Researcher: This site on a HEAT repeat domain-containing protein mixes greasy helical surfaces with acidic and basic side chains. How does a nanobody cover the first while accommodating the second?

The target sequence is MSERSKRMIEEYLKNIDELDQDLAVREIAATRLWETGDSKNQAIAEEIWKLLGTSEEEVEELKRNYVPKK

The starting nanobody is QVQLVETGGGLVQAGGSLRLSCVASGGTSIMYLIGWFRQAPGKERDFVAGITWASGFTYYQDSVKGRFTISRDNAKNTVYLQMNSLKPEDTAVYYCKAGFFGGDDDDDDYDVWGRGTLVTVSS

Predicted starting complex, target first:
């Protein structure tokens, strides 16, 4: 993640719980990997979502709702 | 060019409720993070609440936890802020801001501010 991208995200998360900041950053990183449409990146994104505690049902919903552009 | 337009501001008595909307239109960039910010007279613009677009994780400033709820409607490209138990201290211009993926590199990411909507809470 670039320093510019980190600073943009920090503006949204300033003055909130450090755990919540970490969860938001990790979720955004997974979403970026998913958006690429590359199968290896998408496998990594799915693994990150699961590590964040996202249930199998929620992961399937994310896949349906967030369709990457080709 | 993506544009954000806030609606739903107005005058309300303390203890009342308002629902703000932020509609994103234009452009093809993928939105990933949306937040509500507010600026009270004589103060700097402060974060209020945020939501991640894909999974919908929500984040709140301590002063609004339990009173405000941020949500989104993917089909309408809209983010909401439900404000309950409003206090005079909540009086401010409320702005939405959204972060977008700009391309293959995260250096291309950008954000956009809305024009703001005034919320006045009277005692």
């Amino acid at each position: 993640m670039s320093e510019r991208s980190k600073r943009m995200i920090e503006e949204y998360l300033k003055n909130i719980d450090e755990l919540d900041q970490d969860l938001a950053v990790r979720e955004i990183a997974a979403t970026r990997l998913w958006e690429t449409g590359d199968s290896k990146n998408q496998a990594i994104a799915e693994e990150i979502w699961k590590l964040l505690g996202t249930s199998e049902e929620e992961v399937e919903e994310l896949k349906r709702n967030y369709v990457p552009k080709k | 060019q993506v544009q954000l337009v806030e609606t739903g501001g107005g005058l309300v008595q303390a203890g009342g409720s308002l629902r703000l909307s932020c509609v994103a239109s234009g452009g093809t960039s993928i939105m990933y993070l949306i937040g509500w910010f507010r600026q009270a007279p004589g103060k700097e613009r402060d974060f209020v609440a945020g939501i991640t677009w894909a999974s919908g994780f929500t984040y709140y400033q301590d002063s609004v936890k339990g009173r405000f709820t941020i949500s989104r409607d993917n089909a309408k490209n809209t983010v909401y802020l439900q404000m309950n138990s409003l206090k005079p201290e909540d009086t401010a211009v409320y702005y939405c801001k959204a972060g977008f993926f700009g391309g293959d590199d995260d250096d291309d990411d950008y954000d956009v501010w809305g024009r703001g909507t005034l919320v006045t809470v009277s005692s």

Modeller: Every structure here is predicted, and the binding verdicts are computed from those structures, not measured. Numbering runs sequentially along each chain, with no antibody scheme. Each variant is built on, and compared with, the best so far, the working design.

Researcher: I'm tempted to drop L33Q+Y59L+F101Q from the panel. Would that mean missing a better binder?

Modeller: No, predicted binding falls sharply. Binder L33 rests on target I9, Y12 and I28, binder Y59 on target L13, I16, D20 and A24, and binder F101 on target T31, R32 and E35. The variant has no reliable pose. Losing so much nonpolar surface may be why, but no single replacement can be blamed.

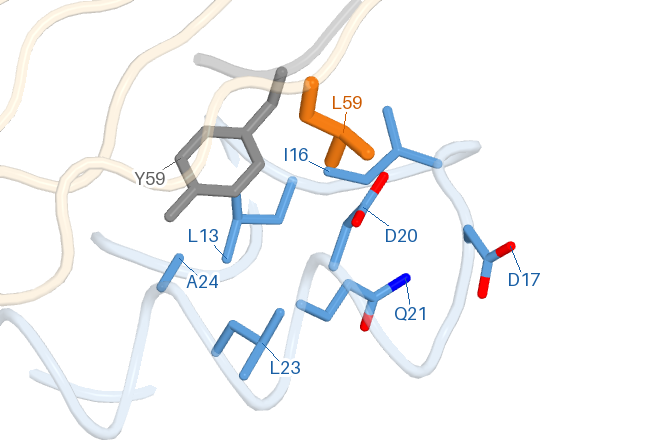
Y59L near target L13, I16, D20 and A24, overlaid on the earlier pose, with the old side chain gray, the new one orange and target residues blue. Throughout, dashed lines are the polar contacts of just the one model drawn; some don't hold up in repeat predictions, and the text doesn't count them.

Researcher: Is Y110S an upgrade or a downgrade?

Modeller: A predicted downgrade, without a dependable pose. Binder Y110 in CDR3 only grazes target R4 and M8, so its contacts don't explain the loss.

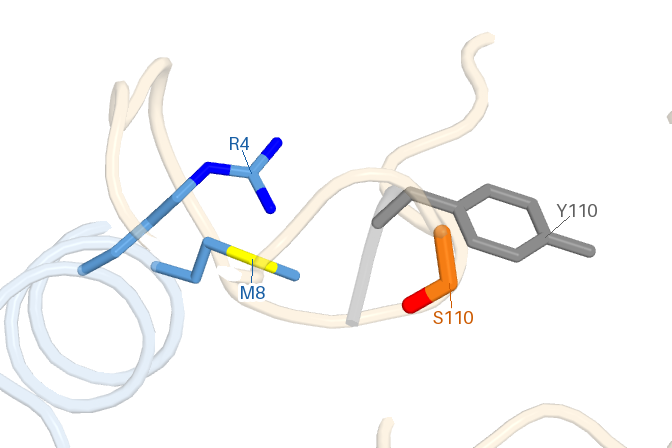
Y110S beside target R4 and M8, overlaid on the earlier pose.

Researcher: What is the expected affinity change for F57H?

Modeller: A decrease. Binder F57 in CDR2 lies against target E27, and histidine gives no convincing pose. Its smaller, more polar ring may cover that helix less well.

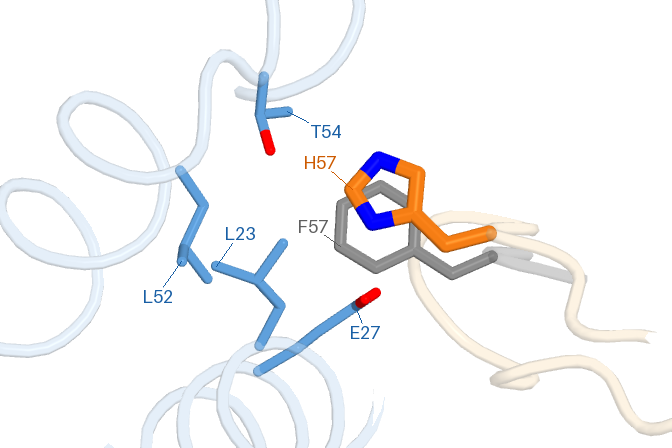
F57H with target L23 and E27.

Researcher: Is the binder improved by L33S?

Modeller: It appears not; modelled binding worsens and the pose is uncertain. Binder L33 in CDR1 meets a hydrophobic cluster, target I9, Y12 and I28. Serine is probably too short and polar to fill that space.

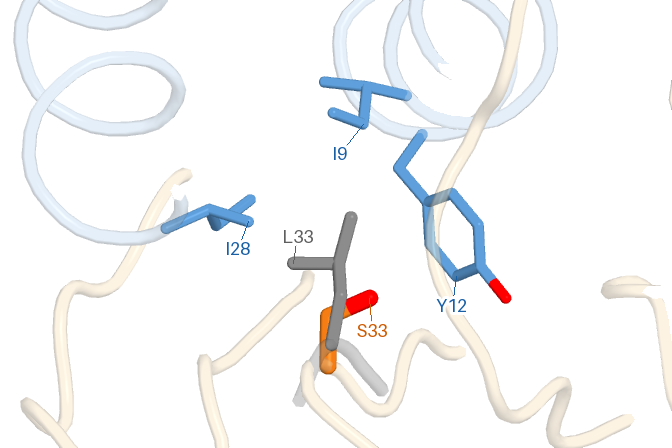
L33S among target I9, Y12 and I28, overlaid on the earlier pose.

Researcher: Would skipping F101Y mean missing a better binder?

Modeller: Yes, it is predicted to bind far better and becomes the working design. In CDR3, phenylalanine touches target T31, R32 and E35, while tyrosine settles on R32 and T36. Nearby, binder D108 gains a hydrogen bond to target S2 and binder D109 a backbone hydrogen bond to target S5, though binder D106 loses its bond to S2. A ring with a hydroxyl plausibly suits this polar patch and helps reseat the loop.

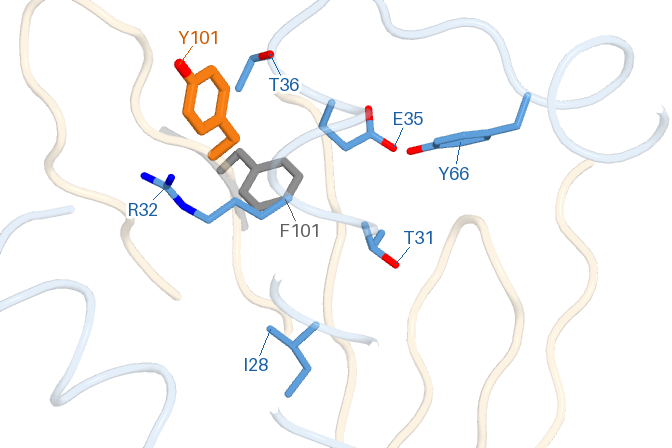
F101Y with target T31, R32, E35 and T36.

Researcher: For binding, is A98V a step up or down?

Modeller: A large step down in the predictions, with no trustworthy pose. Binder A98 in CDR3 now only brushes target Y12, which offers little explanation.

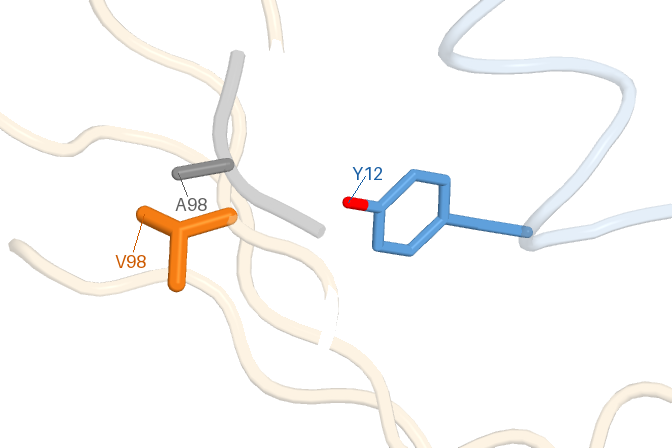
A98V beside target Y12.

Researcher: How is affinity expected to change with S55A?

Modeller: It drops steeply. Binder S55 in CDR2 hydrogen-bonds to target E27 and touches W49. Alanine yields no credible pose, and since it lacks only the hydroxyl, that bond probably matters.

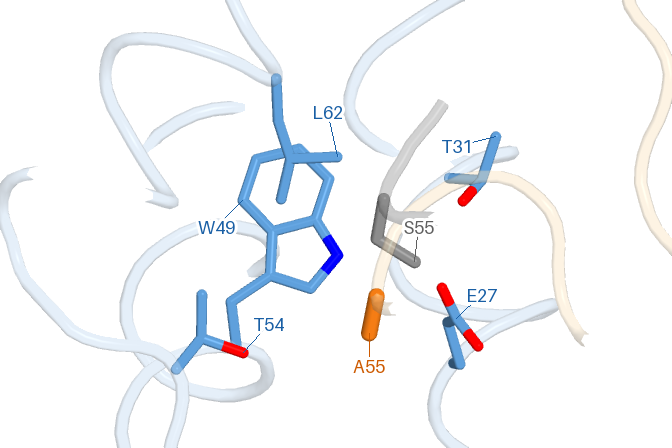
S55A with target E27, T31 and W49.

Researcher: Does Y59W+D106Q+D111E improve the binder?

Modeller: Apparently not; predicted binding weakens. In CDR2, binder Y59 hydrogen-bonds to the backbone of target Y12 and contacts I16 and A24. Tryptophan here touches Y12 and I16 without that bond. In CDR3, position 106 goes from no steady contact to touching target S2, S5 and R32, with a hydrogen bond to S5. Binder E111, like the aspartate before it, rests on target M8 near the like charge of E11. Binder D108 also loses its bond to target S2. The lost bonds may outweigh the gains, but the replacements can't be separated.

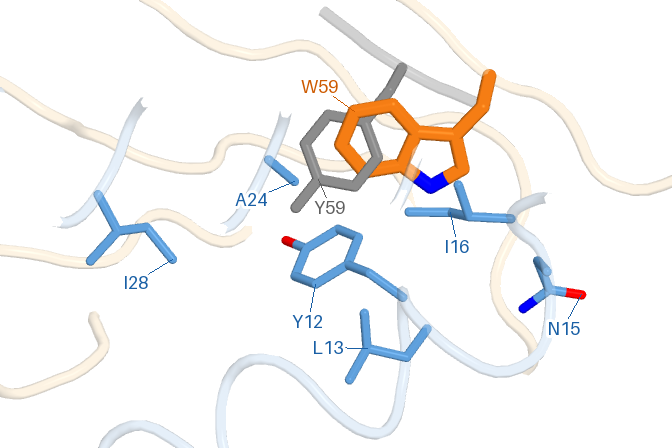
Y59W with target Y12, I16 and A24.

Researcher: If I leave out D108I, do I miss a stronger binder?

Modeller: No, modelled binding is far worse, with no settled pose. Binder D108 hydrogen-bonds to target S2 and lies against R4. Isoleucine can neither form that side-chain bond nor complement arginine's charge, which likely explains the loss.

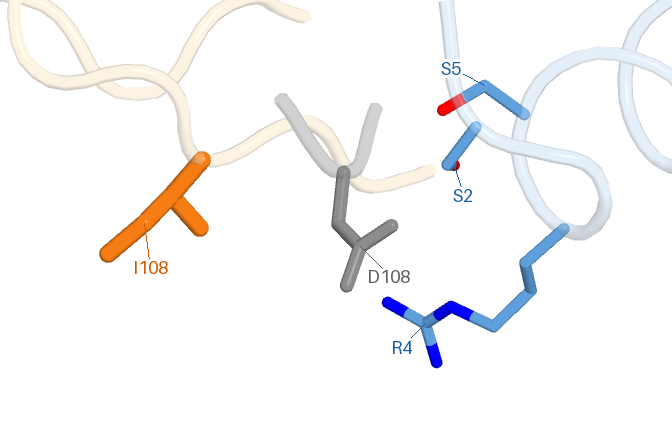
D108I near target S2, R4 and S5, overlaid on the earlier pose.

Researcher: Is Y59W+A98V+D106Q an upgrade or a downgrade?

Modeller: A predicted upgrade, and all three enter the working design. This time binder W59 keeps tyrosine's bond to the target Y12 backbone and its contacts with I16 and A24, and also reaches I28. Binder V98 still only skims target Y12, and position 106 has no steady contact before or after. The larger ring may help, but credit belongs to the set. A98V fares badly alone, so context evidently matters.

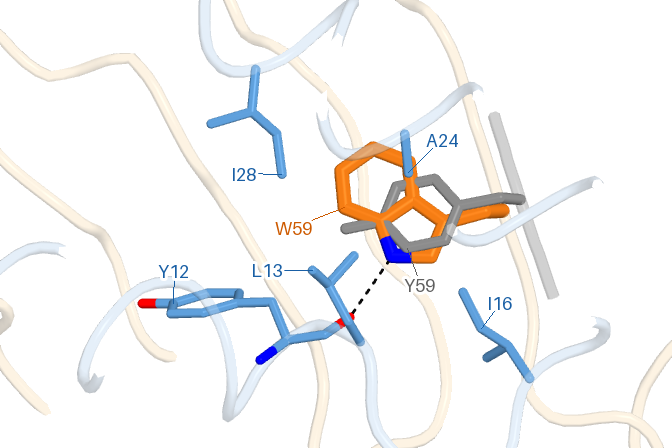
Y59W with target Y12, I16, A24 and I28.

Researcher: What affinity change is expected from Y101F?

Modeller: A decrease. Phenylalanine keeps the contacts with target R32 and T36 and adds E35, but binder Y32 loses target I28 and T31, and binder S55 loses target L62. Tyrosine is favored in both backgrounds, perhaps through its effect on how neighboring loops sit.

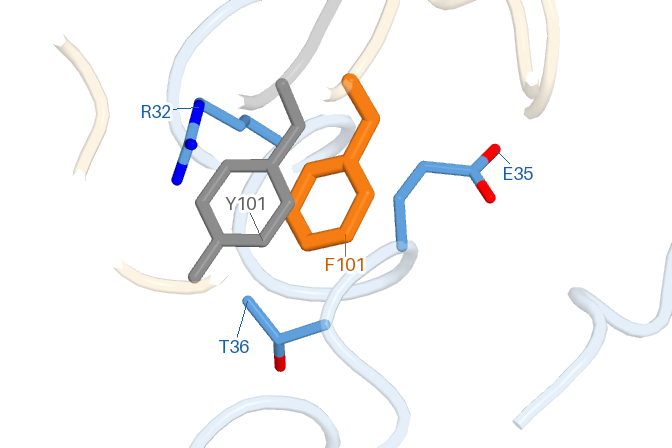
Y101F with target R32, E35 and T36.

Researcher: Is the binder improved by W59Y?

Modeller: It appears not; predicted binding is much weaker and no clear pose emerges. The reversal removes the indole that spans target I16, A24 and I28 while bonding to the Y12 backbone. Tyrosine serves in earlier designs, so the need for tryptophan seems tied to having V98 and Q106 in the binder.

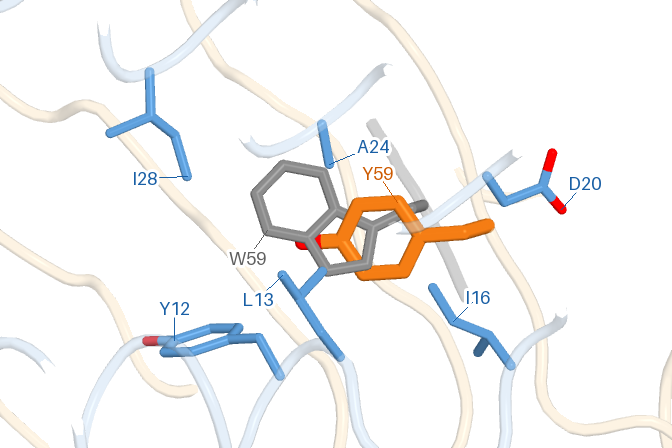
W59Y with target Y12, I16, A24 and I28.

Researcher: I'm tempted to drop F57I. Would I miss a better binder?

Modeller: No, computed binding declines. Binder F57 now covers target L23, A24 and E27, whereas isoleucine touches D20 and L23. The pose shifts, and binder framework residue F37 loses target E11 and Y12. With histidine also falling short, this spot seems to prefer a flat, nonpolar ring.

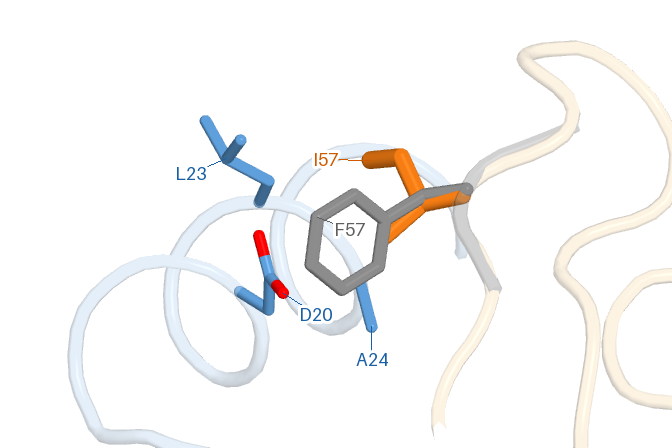
F57I with target D20, L23 and A24, the old binder overlaid on the new pose.

Researcher: Is D111N an upgrade or a downgrade?

Modeller: A major predicted downgrade, lacking a reliable pose. Binder D111 rests on target M8, and asparagine is about the same size. The charge may matter, but that contact doesn't show why.

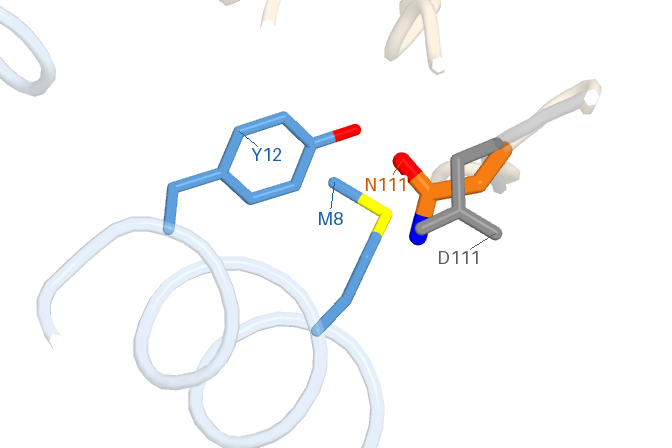
D111N near target M8 and Y12, overlaid on the earlier pose.

Researcher: What is the expected affinity change for Y32R+G35L+Y101E?

Modeller: A large decrease, with no convincing pose. Binder Y32 in CDR1 lies across target I28, T31, R32 and E35, binder G35 grazes target Y12, and binder Y101 meets target R32 and T36. Trading two rings for charged chains may strip away packing, and leucine may crowd the glycine's position, but their effects are entangled.

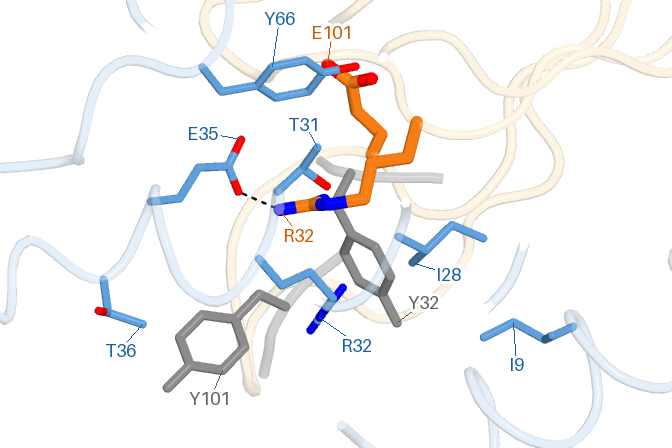
Y32R and Y101E with target I28, T31, R32, E35 and T36.

Researcher: Does A54D+K97Q+D105S make a better binder?

Modeller: It seems not; modelled binding is far poorer and the pose is unresolved. Binder A54 in CDR2 sits at the edge of target T31, W34, E35 and L62. In CDR3, K97 leans on target Y12 and D105 brushes target M1 and S2. A new acid near E35 could be repelled, though any of the three might be responsible.

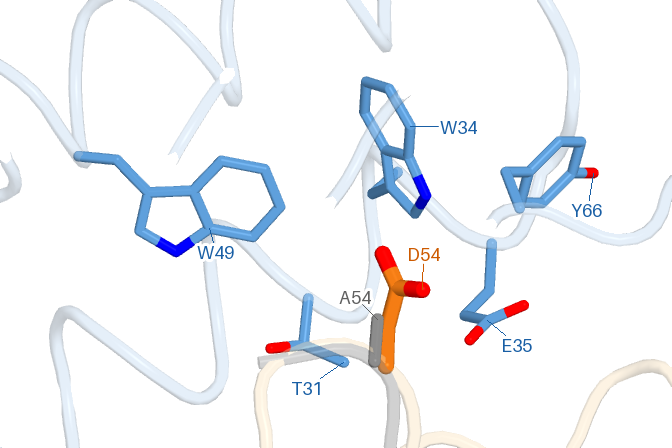
A54D near target T31, W34 and E35, overlaid on the earlier pose.

Researcher: Would dropping I34H+D108Q+Y110L cost me a better binder?

Modeller: No, predicted binding falls a long way. Binder positions 34 and 110 make only glancing contact, with target Y12 and M8 respectively, before and after. Binder D108 has a hydrogen bond to target S2 and a salt bridge to R4, and glutamine keeps neither. Binder Y32 also loses target I28 and T31. The missing acid fits the D108I result, though it isn't isolated here.

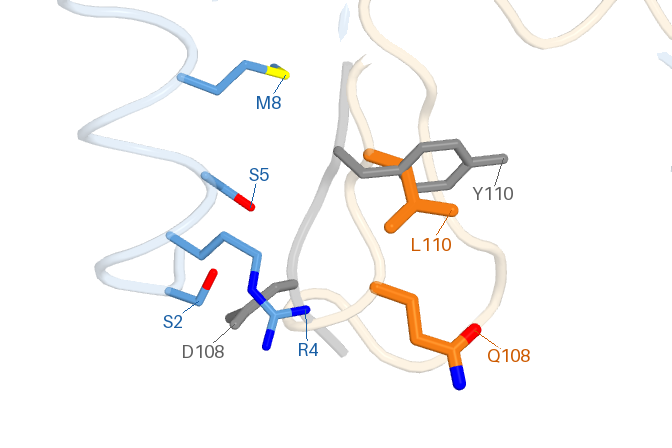
D108Q and Y110L with target S2, R4, S5 and M8.

Researcher: Which design comes out best overall?

Modeller: The one carrying Y59W+A98V+F101Y+D106Q. It is predicted to bind far better than the start, with moderate confidence in its interface.

Its sequence is QVQLVETGGGLVQAGGSLRLSCVASGGTSIMYLIGWFRQAPGKERDFVAGITWASGFTWYQDSVKGRFTISRDNAKNTVYLQMNSLKPEDTAVYYCKVGFYGGDDQDDDYDVWGRGTLVTVSS

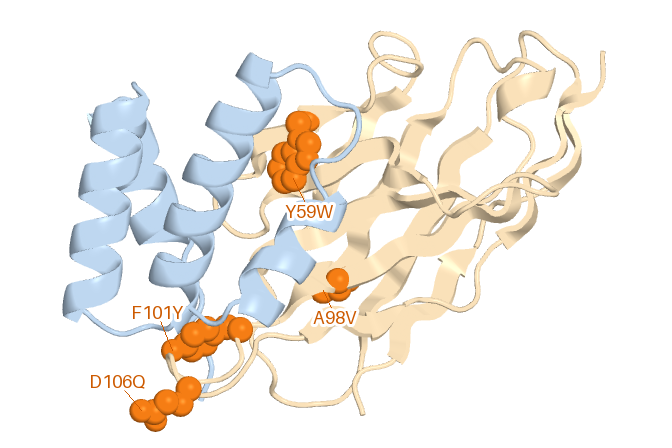
The final complex, with the target pale blue, the binder pale orange and side chains that differ from the start as orange spheres.

Researcher: So what does this target want from a binder?

Modeller: The predictions favor a hydrophobic center with well-placed polar groups around it. Binder L33 fills the space by target I9, Y12 and I28, flanked by binder Y32, F37 and F47. Position 57 does best with phenylalanine against target L23, A24 and E27. Position 59 favors tryptophan, bonded to the target Y12 backbone, when the binder also has V98 and Q106.

At the edges, the models favor a serine hydroxyl at binder 55 for target E27, tyrosine at 101 against target R32 and T36, and aspartate at 108 for target S2 and R4. Binder D109 pairs with target R32, though no variant tests it.

They disfavor shrinking the nonpolar side chains, making them polar, or removing the acid at 108 or 111. Even light contacts such as binder Y110 can matter, and a replacement that loses alone can belong to a winning combination.